Tuning a minibinder against an HPt domain-containing protein

A phenylalanine on one of the target's helices offers a greasy ring for a binder to lean on, right next to a positively charged arginine. The target is an HPt domain-containing protein from Eubacteriales, possibly just one domain of it, and the binder is a 90-residue minibinder.

Target sequence: MDSQIKAGLMAAGVDVDEALERFMGSEAMLSRFLKKFPADQGFAALTAALEAGDHEGAVNAAHTLKGLCGNLSIKPLFTGFDRQVALMRAGDWDGAAAMMPQLTEDYNRALEAILTLD

Starting binder: MSEIEEIEELLKALENANEEELEKAIKEIGRFFKKNYGKINPKTASVLRFMYAIAYDDFKEGAPLEIVKEELKFSLRVAKKALKKAKEKQ

Predicted starting complex, target first:
């Protein structure tokens, strides 16, 4: 993993050191699993579910995204989706929807950085 | 048979698997992980679920068999390390 690419991931909120610990120090395997993030449909599903008032679909999508981001150590998104799930489970759907501008910004930042992996 | 010995057999099953043999191994690995998730650190179990799901999806989508094998072998090595840690705490 190129040091400039690694720095870009860290600047976008990926805790590369934590992720490498989970991936047994393998930069190659970490890179392979990170490259699955762009093809993930969870964020689009979350957005669509919130727009449709599909509360069950929204909780499922946000919870899945929280797990994905936790496994890949994308810390701002993990924290954001964790809080969003808590709001949804408390019935605060307006609060959950209000988080989407910041989550979208954080998501696009992570996505842009991951796309530099080739 | 211990969990570690079962992992070694699963790793051997992957080594030269053709497509049919790989499909069987994927199912066996899934059952092995399901049986053993409760014996390891929850964060590691979450990563194993993620790795297994990726390998399963890659196989279903027609990825090169060697790519799927590499993903599965790696997940088994992660599981092996985690299970050895769990046994050391006994």

Every structure and change in binding here is computed by a model, and none is measured.

That ring is the target's Phe33, and its neighbor is Arg32. At the start, binder helix 3 lays Phe50, Met51 and Ile54 against Phe33, while binder helix 4 meets the target's Phe23, Met24, Ser26, Met29 and Arg32. Each mutant is made from the working design, meaning the best so far, and compared with it. Only a substitution that improves on it is carried forward.

The first mutant changes the binder's phenylalanine 74 to tyrosine. Phe74 sits on helix 4, resting against the target's Phe23, Ser26 and Met29. According to the prediction, this variant binds far worse than the working design. Tyrosine stays against Ser26 and Met29 but loses Phe23, probably because the added hydroxyl is hard to accommodate in this mostly nonpolar patch.

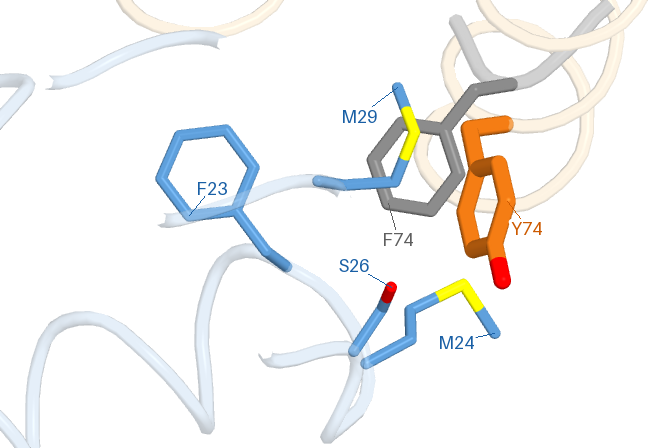
Phenylalanine 74 to tyrosine, with the old side chain in gray, the new one in orange, and the target's Phe23, Met24, Ser26 and Met29 in blue. Throughout, dashed lines are the polar contacts of just the one model drawn; only those that persist from model to model count as bonds in the text.

Also on helix 4, isoleucine 67 to threonine replaces a side chain that only grazes the target's Arg32. The predicted effect on binding is neutral. Threonine settles more closely against Arg32, but an uncharged contact there seems to add little, so Ile67 stays.

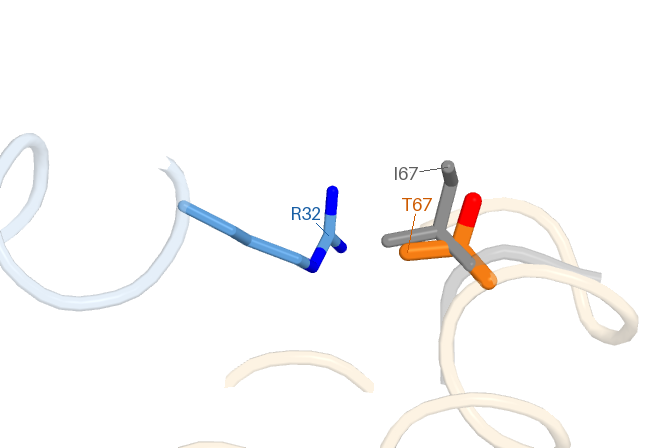
Isoleucine 67 to threonine, beside the target's Arg32.

Isoleucine 67 to arginine starts from the same light contact with Arg32. In the model, the substitution appears to be neutral. The new arginine also just brushes the target's, which may be why the like charges carry no evident cost.

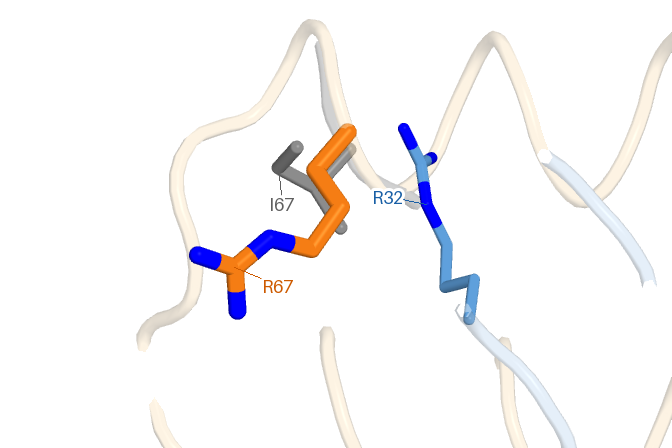
Isoleucine 67 to arginine, with the target's Arg32.

Phenylalanine 74 to glutamine puts an amide in place of the ring lying on the target's Phe23, Ser26 and Met29. The mutant is predicted to bind much more weakly than the working design. The model cannot place it with confidence, so there are no new contacts to read. Loss of hydrophobic packing is a reasonable guess.

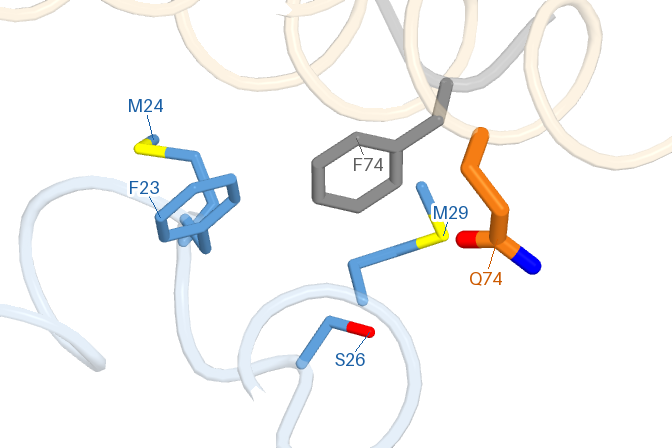
Phenylalanine 74 to glutamine, with the target's Phe23, Met24, Ser26 and Met29.

Glutamate 70 to glutamine alters a helix 4 residue that skims the target's Met29 and Arg32. The computed effect is unfavorable for binding. Glutamine makes a hydrogen bond to Arg32, but this apparently does not make up for removing a negative charge near the arginine.

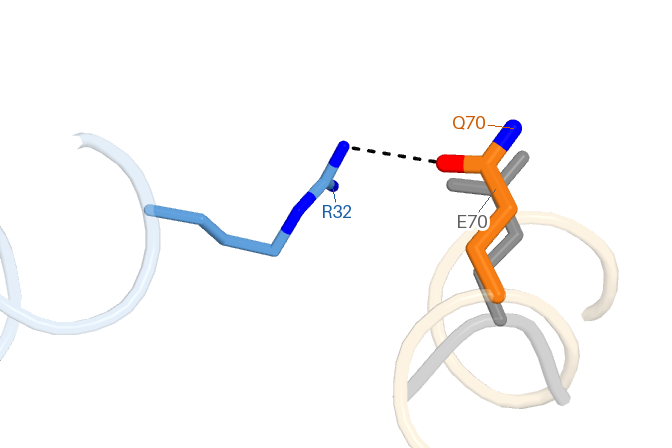
Glutamate 70 to glutamine, near the target's Arg32.

Phenylalanine 74 to methionine offers the target's Phe23, Ser26 and Met29 a flexible chain instead of a ring. Modelled binding appears unchanged. Methionine lies against the target's Phe23, Met24 and Met29, suggesting that nonpolar bulk reaching Phe23 matters more than aromaticity. With no gain, the working design keeps Phe74.

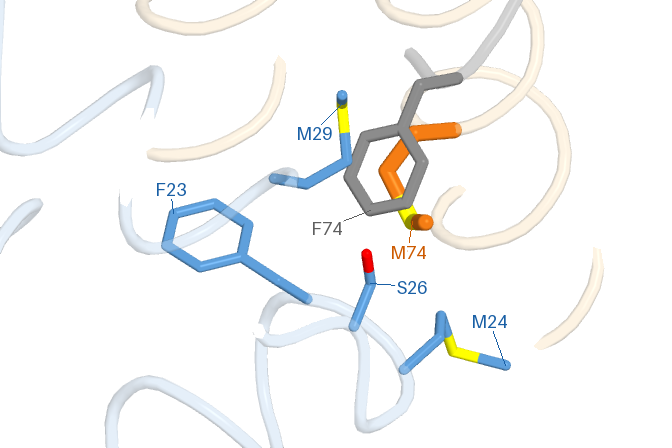
Phenylalanine 74 to methionine, among the target's Phe23, Met24, Ser26 and Met29.

Glutamate 70 to asparagine shortens and neutralizes the side chain at the edge of the target's Met29 and Arg32. The prediction has it binding worse than the working design. Asparagine retains only a faint touch on Met29, while the binder's Asp58 gains a salt bridge to Arg32. Both amides fall short at position 70, which points to the missing charge.

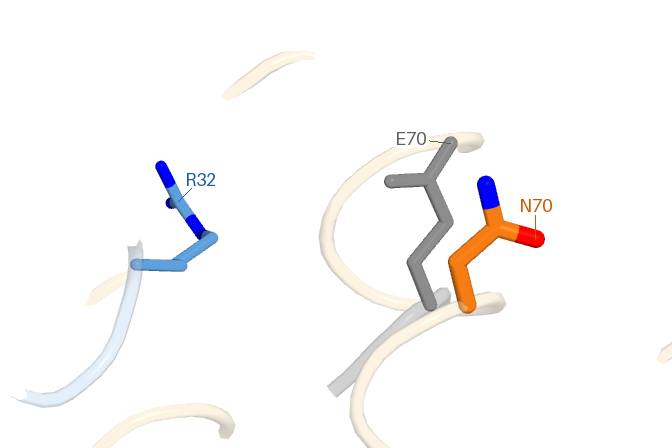
Glutamate 70 to asparagine, with the target's Arg32.

Over on helix 3, lysine 43 to valine removes a positive charge lying close to the target's Arg22. The effect on predicted binding is neutral. Valine hardly reaches Arg22, and the binder's Arg77 picks up contact with the target's Met24. Perhaps the flexible lysine suffers little repulsion to begin with.

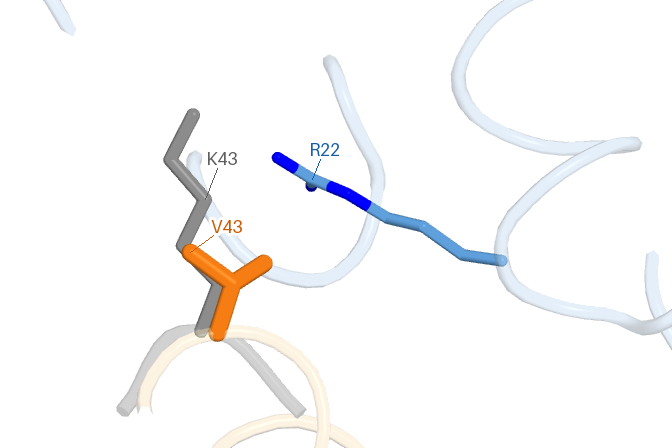
Lysine 43 to valine, near the target's Arg22.

Isoleucine 67 to aspartate puts an acid where the binder grazes the target's Arg32. In the model, this appears to boost binding. Asp67 forms a salt bridge with Arg32, and the binder's Glu70 and Arg77 come to rest on the target's Met29 and Met24, respectively. Since threonine and arginine make no difference here, the negative charge is the likely cause. Asp67 joins the working design.

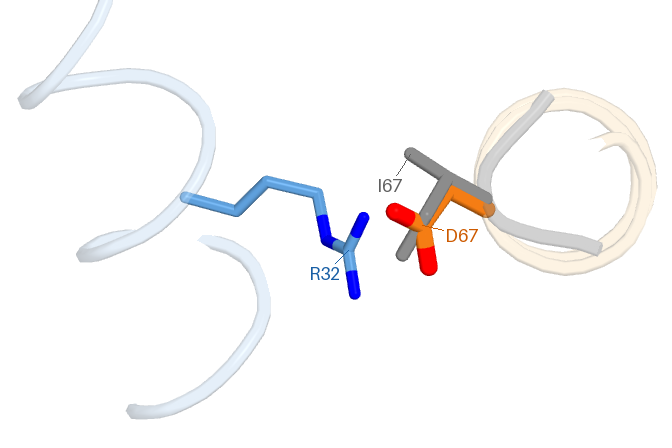
Isoleucine 67 to aspartate, beside the target's Arg32.

Alanine 63 to isoleucine enlarges a binder loop residue that has no lasting contact with the target. This variant is predicted to bind worse than the working design. Isoleucine just reaches the target's Arg32, while the binder's Met51 and Glu70 lose their packing on the target's Phe23 and Met29, respectively. The extra bulk may nudge the neighboring helices out of position.

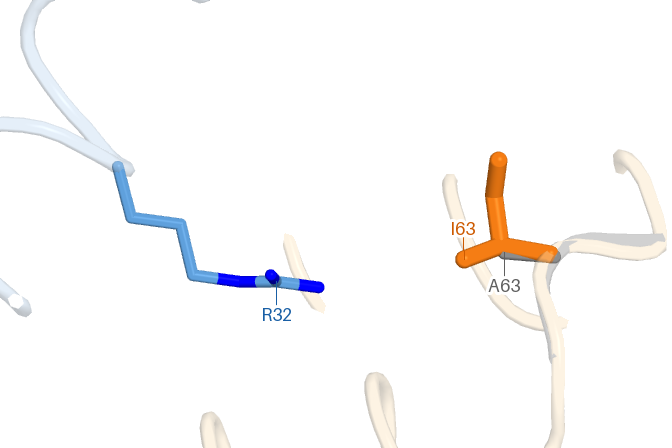
Alanine 63 to isoleucine, with the target's Arg32.

Glutamate 70 to arginine reverses the charge of a residue that now leans on the target's Met29 and forms a salt bridge with Arg32. The modelled effect on binding is unfavorable. Arginine keeps the Met29 contact but sets a positive charge beside Arg32. Together with the amide mutants, this suggests that position 70 needs its acid.

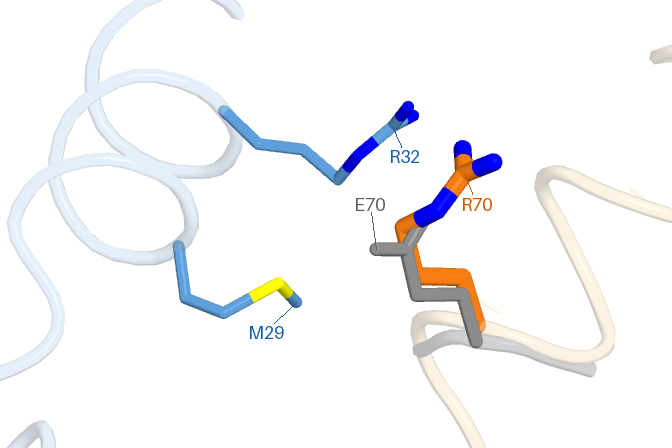
Glutamate 70 to arginine, with the target's Met29 and Arg32.

Phenylalanine 74 to asparagine replaces a ring that now covers the target's Phe23, Met24, Ser26 and Met29. It appears to compromise predicted binding severely. Asparagine holds only Met29. The binder also loses the Asp67 salt bridge to Arg32, along with the packing of Glu70 on Met29 and Glu71 on Phe33. Its Lys43 and Thr44 gain contacts around the target's Arg22 and Met24, hinting that the binder shifts when this patch goes unfilled.

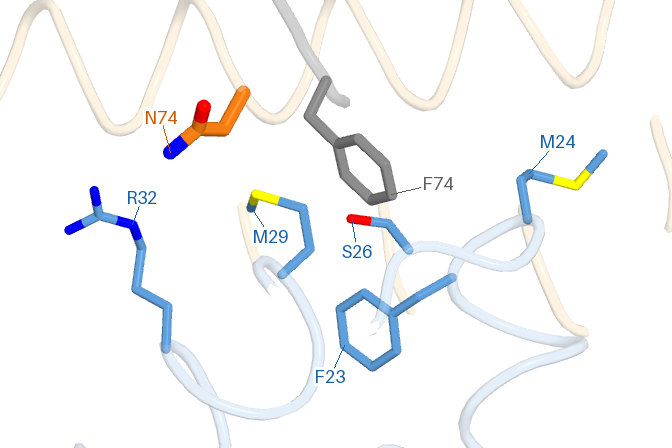
Phenylalanine 74 to asparagine, with the target's Phe23, Met24, Ser26, Met29 and Arg32.

Methionine 51 to glutamine changes a helix 3 residue nestled against the target's Phe23 and Phe33. By the prediction, the mutant binds far worse than the working design. Glutamine keeps Phe33 but loses Phe23. The side chains are similar in length, so the likely problem is a polar amide in aromatic surroundings.

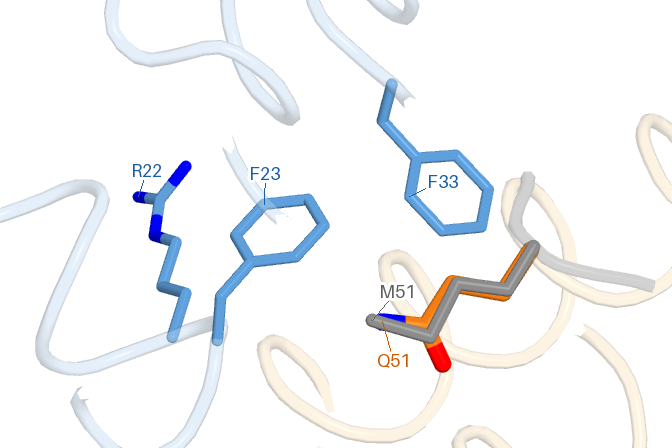
Methionine 51 to glutamine, with the target's Arg22, Phe23 and Phe33.

A turn along helix 3, isoleucine 54 to arginine swaps a residue lying against the target's Phe33 and Lys36. The computed effect is favorable for binding. Arginine keeps both contacts, presumably through its long hydrocarbon stem, and the binder's Glu71 gains a salt bridge to Lys36. That indirect gain may explain the result. The binder's Met51 also loses the target's Phe23, so that particular contact looks dispensable. Arg54 is carried forward with Asp67.

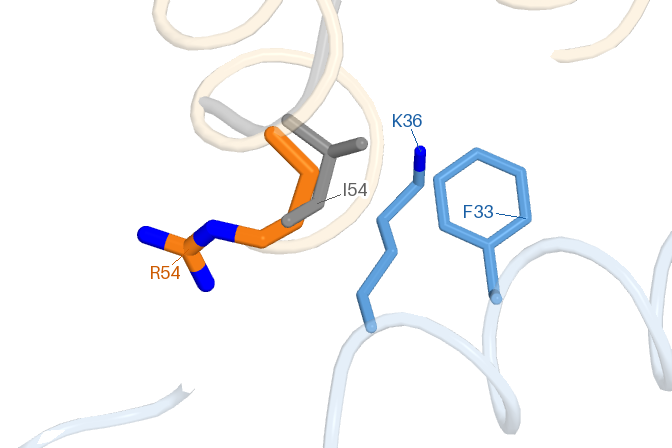
Isoleucine 54 to arginine, beside the target's Phe33 and Lys36.

Lysine 43 to glutamate flips the charge of a residue now only brushing the target's Arg22. The change appears neutral for modelled binding. Glutamate finds no stable partner on the target. As with valine, the position seems too peripheral to matter, and Lys43 stays.

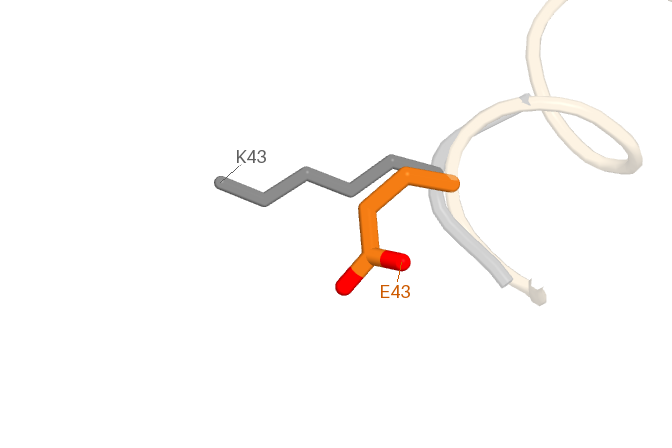
Lysine 43 to glutamate, with no target residue near enough to be drawn.

Phenylalanine 50 to leucine trims a helix 3 residue that spans the target's Phe33, Leu68, Asn71 and Leu72. The variant is expected to bind far worse than the working design. Leucine keeps Phe33 and Asn71 but misses the target's leucines. The binder's Met51 regains Phe23, but its Asp67 loses the bridge to Arg32 and its Glu71 leaves Phe33. Being hydrophobic is apparently not enough here without the ring's reach.

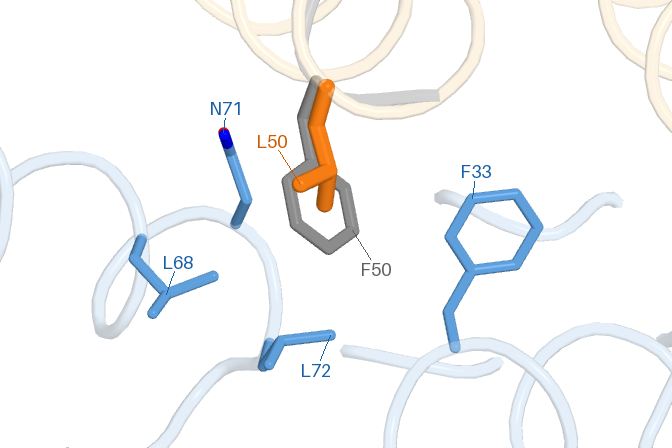
Phenylalanine 50 to leucine, with the target's Phe33, Leu68, Asn71 and Leu72.

On binder helix 4, glutamate 71 to asparagine replaces a residue that rests on the target's Arg32 and Phe33 and forms salt bridges with Arg32 and Lys36. The predicted effect is strongly unfavorable for binding. Asparagine hydrogen bonds to Arg32 and still touches Phe33, but the bridges are gone. Lost charge, shorter reach or both could be responsible.

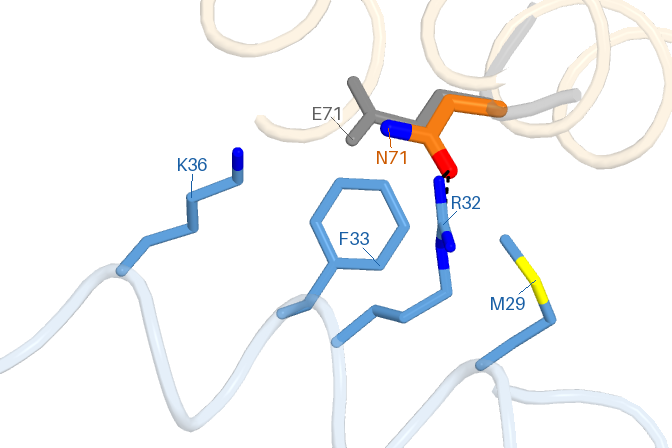
Glutamate 71 to asparagine, with the target's Met29, Arg32, Phe33 and Lys36.

Glutamate 71 to glutamine keeps the length of that side chain while removing the charge it presents to the target's Arg32 and Lys36. In the model, this appears to weaken binding greatly. Glutamine lies along Arg32 and hydrogen bonds to Lys36, and the binder's Met51 recovers the target's Phe23. Since the longer amide is no rescue, the negative charge is probably what counts.

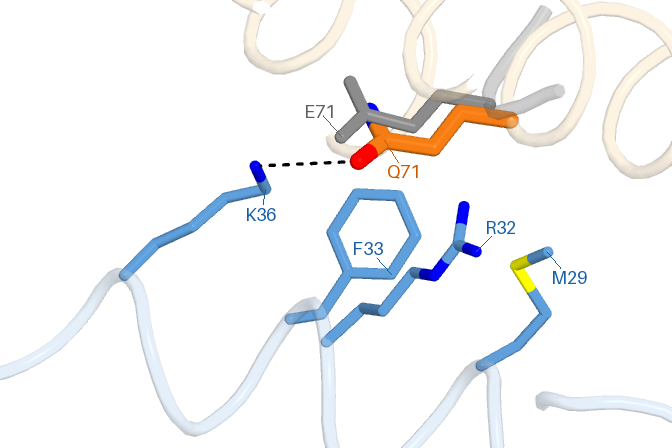
Glutamate 71 to glutamine, with the target's Met29, Arg32, Phe33 and Lys36.

Valine 47 to leucine lengthens a helix 3 residue touching the target's Arg22 and Asn71. According to the prediction, this variant binds better than the working design. Leucine stays on Arg22, extends to the target's Phe23 and has a backbone hydrogen bond with Asn71. The added carbon plausibly fills space beside Phe23 that valine leaves open. Leu47 is kept.

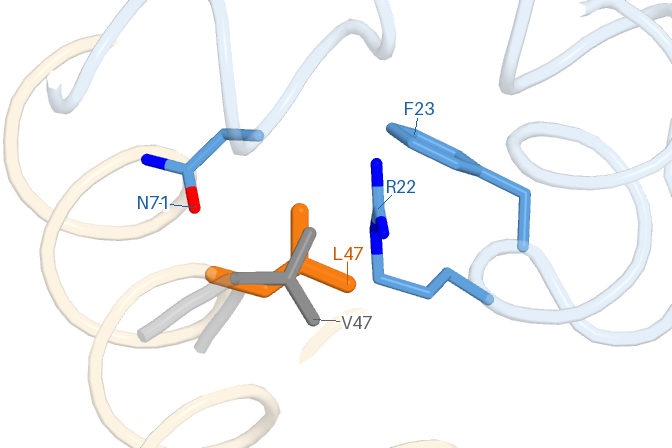
Valine 47 to leucine, with the target's Arg22, Phe23 and Asn71.

The best design overall combines isoleucine 67 to aspartate, isoleucine 54 to arginine and valine 47 to leucine. It is predicted to bind far better than the starting binder, and its interface is modelled with confidence.

Final binder: MSEIEEIEELLKALENANEEELEKAIKEIGRFFKKNYGKINPKTASLLRFMYARAYDDFKEGAPLEDVKEELKFSLRVAKKALKKAKEKQ

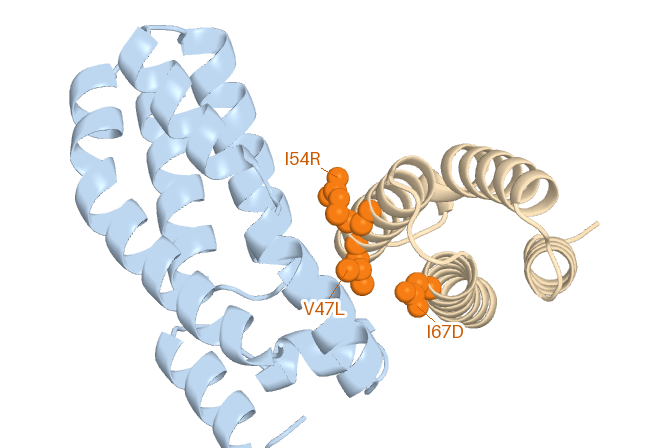
The whole final complex, with the target in pale blue, the binder in pale orange and the side chains that differ from the start as orange spheres.

What the predictions favor against this target is a well-filled hydrophobic center with acids alongside. On binder helix 3, that means phenylalanine at 50 to reach the target's Leu68 and Leu72, nonpolar methionine at 51 against its Phe33, and leucine at 47 to reach its Phe23. Arginine is preferred to isoleucine at 54, possibly for indirect reasons. On helix 4, position 74 calls for a sizable nonpolar side chain, phenylalanine or methionine, over the target's Phe23, Met24 and Met29.

The target's Arg32 and Lys36 are best met with negative charge, above all from the binder's Glu71, supported near Arg32 by Asp67 and Glu70. The binder also retains a hydrogen bond from Ser46 to the target's Asn71, a salt bridge from Asp58 to its Lys36, and packing by Val78 and Lys81 on its Met24, though no mutant tests these positions. Charge at binder position 43 makes little difference. The predictions argue against polar groups at 51 or 74 (even a tyrosine hydroxyl at 74), a smaller side chain at 50, extra bulk at loop position 63, and giving up the acid at 70 or 71, even in exchange for a hydrogen bond.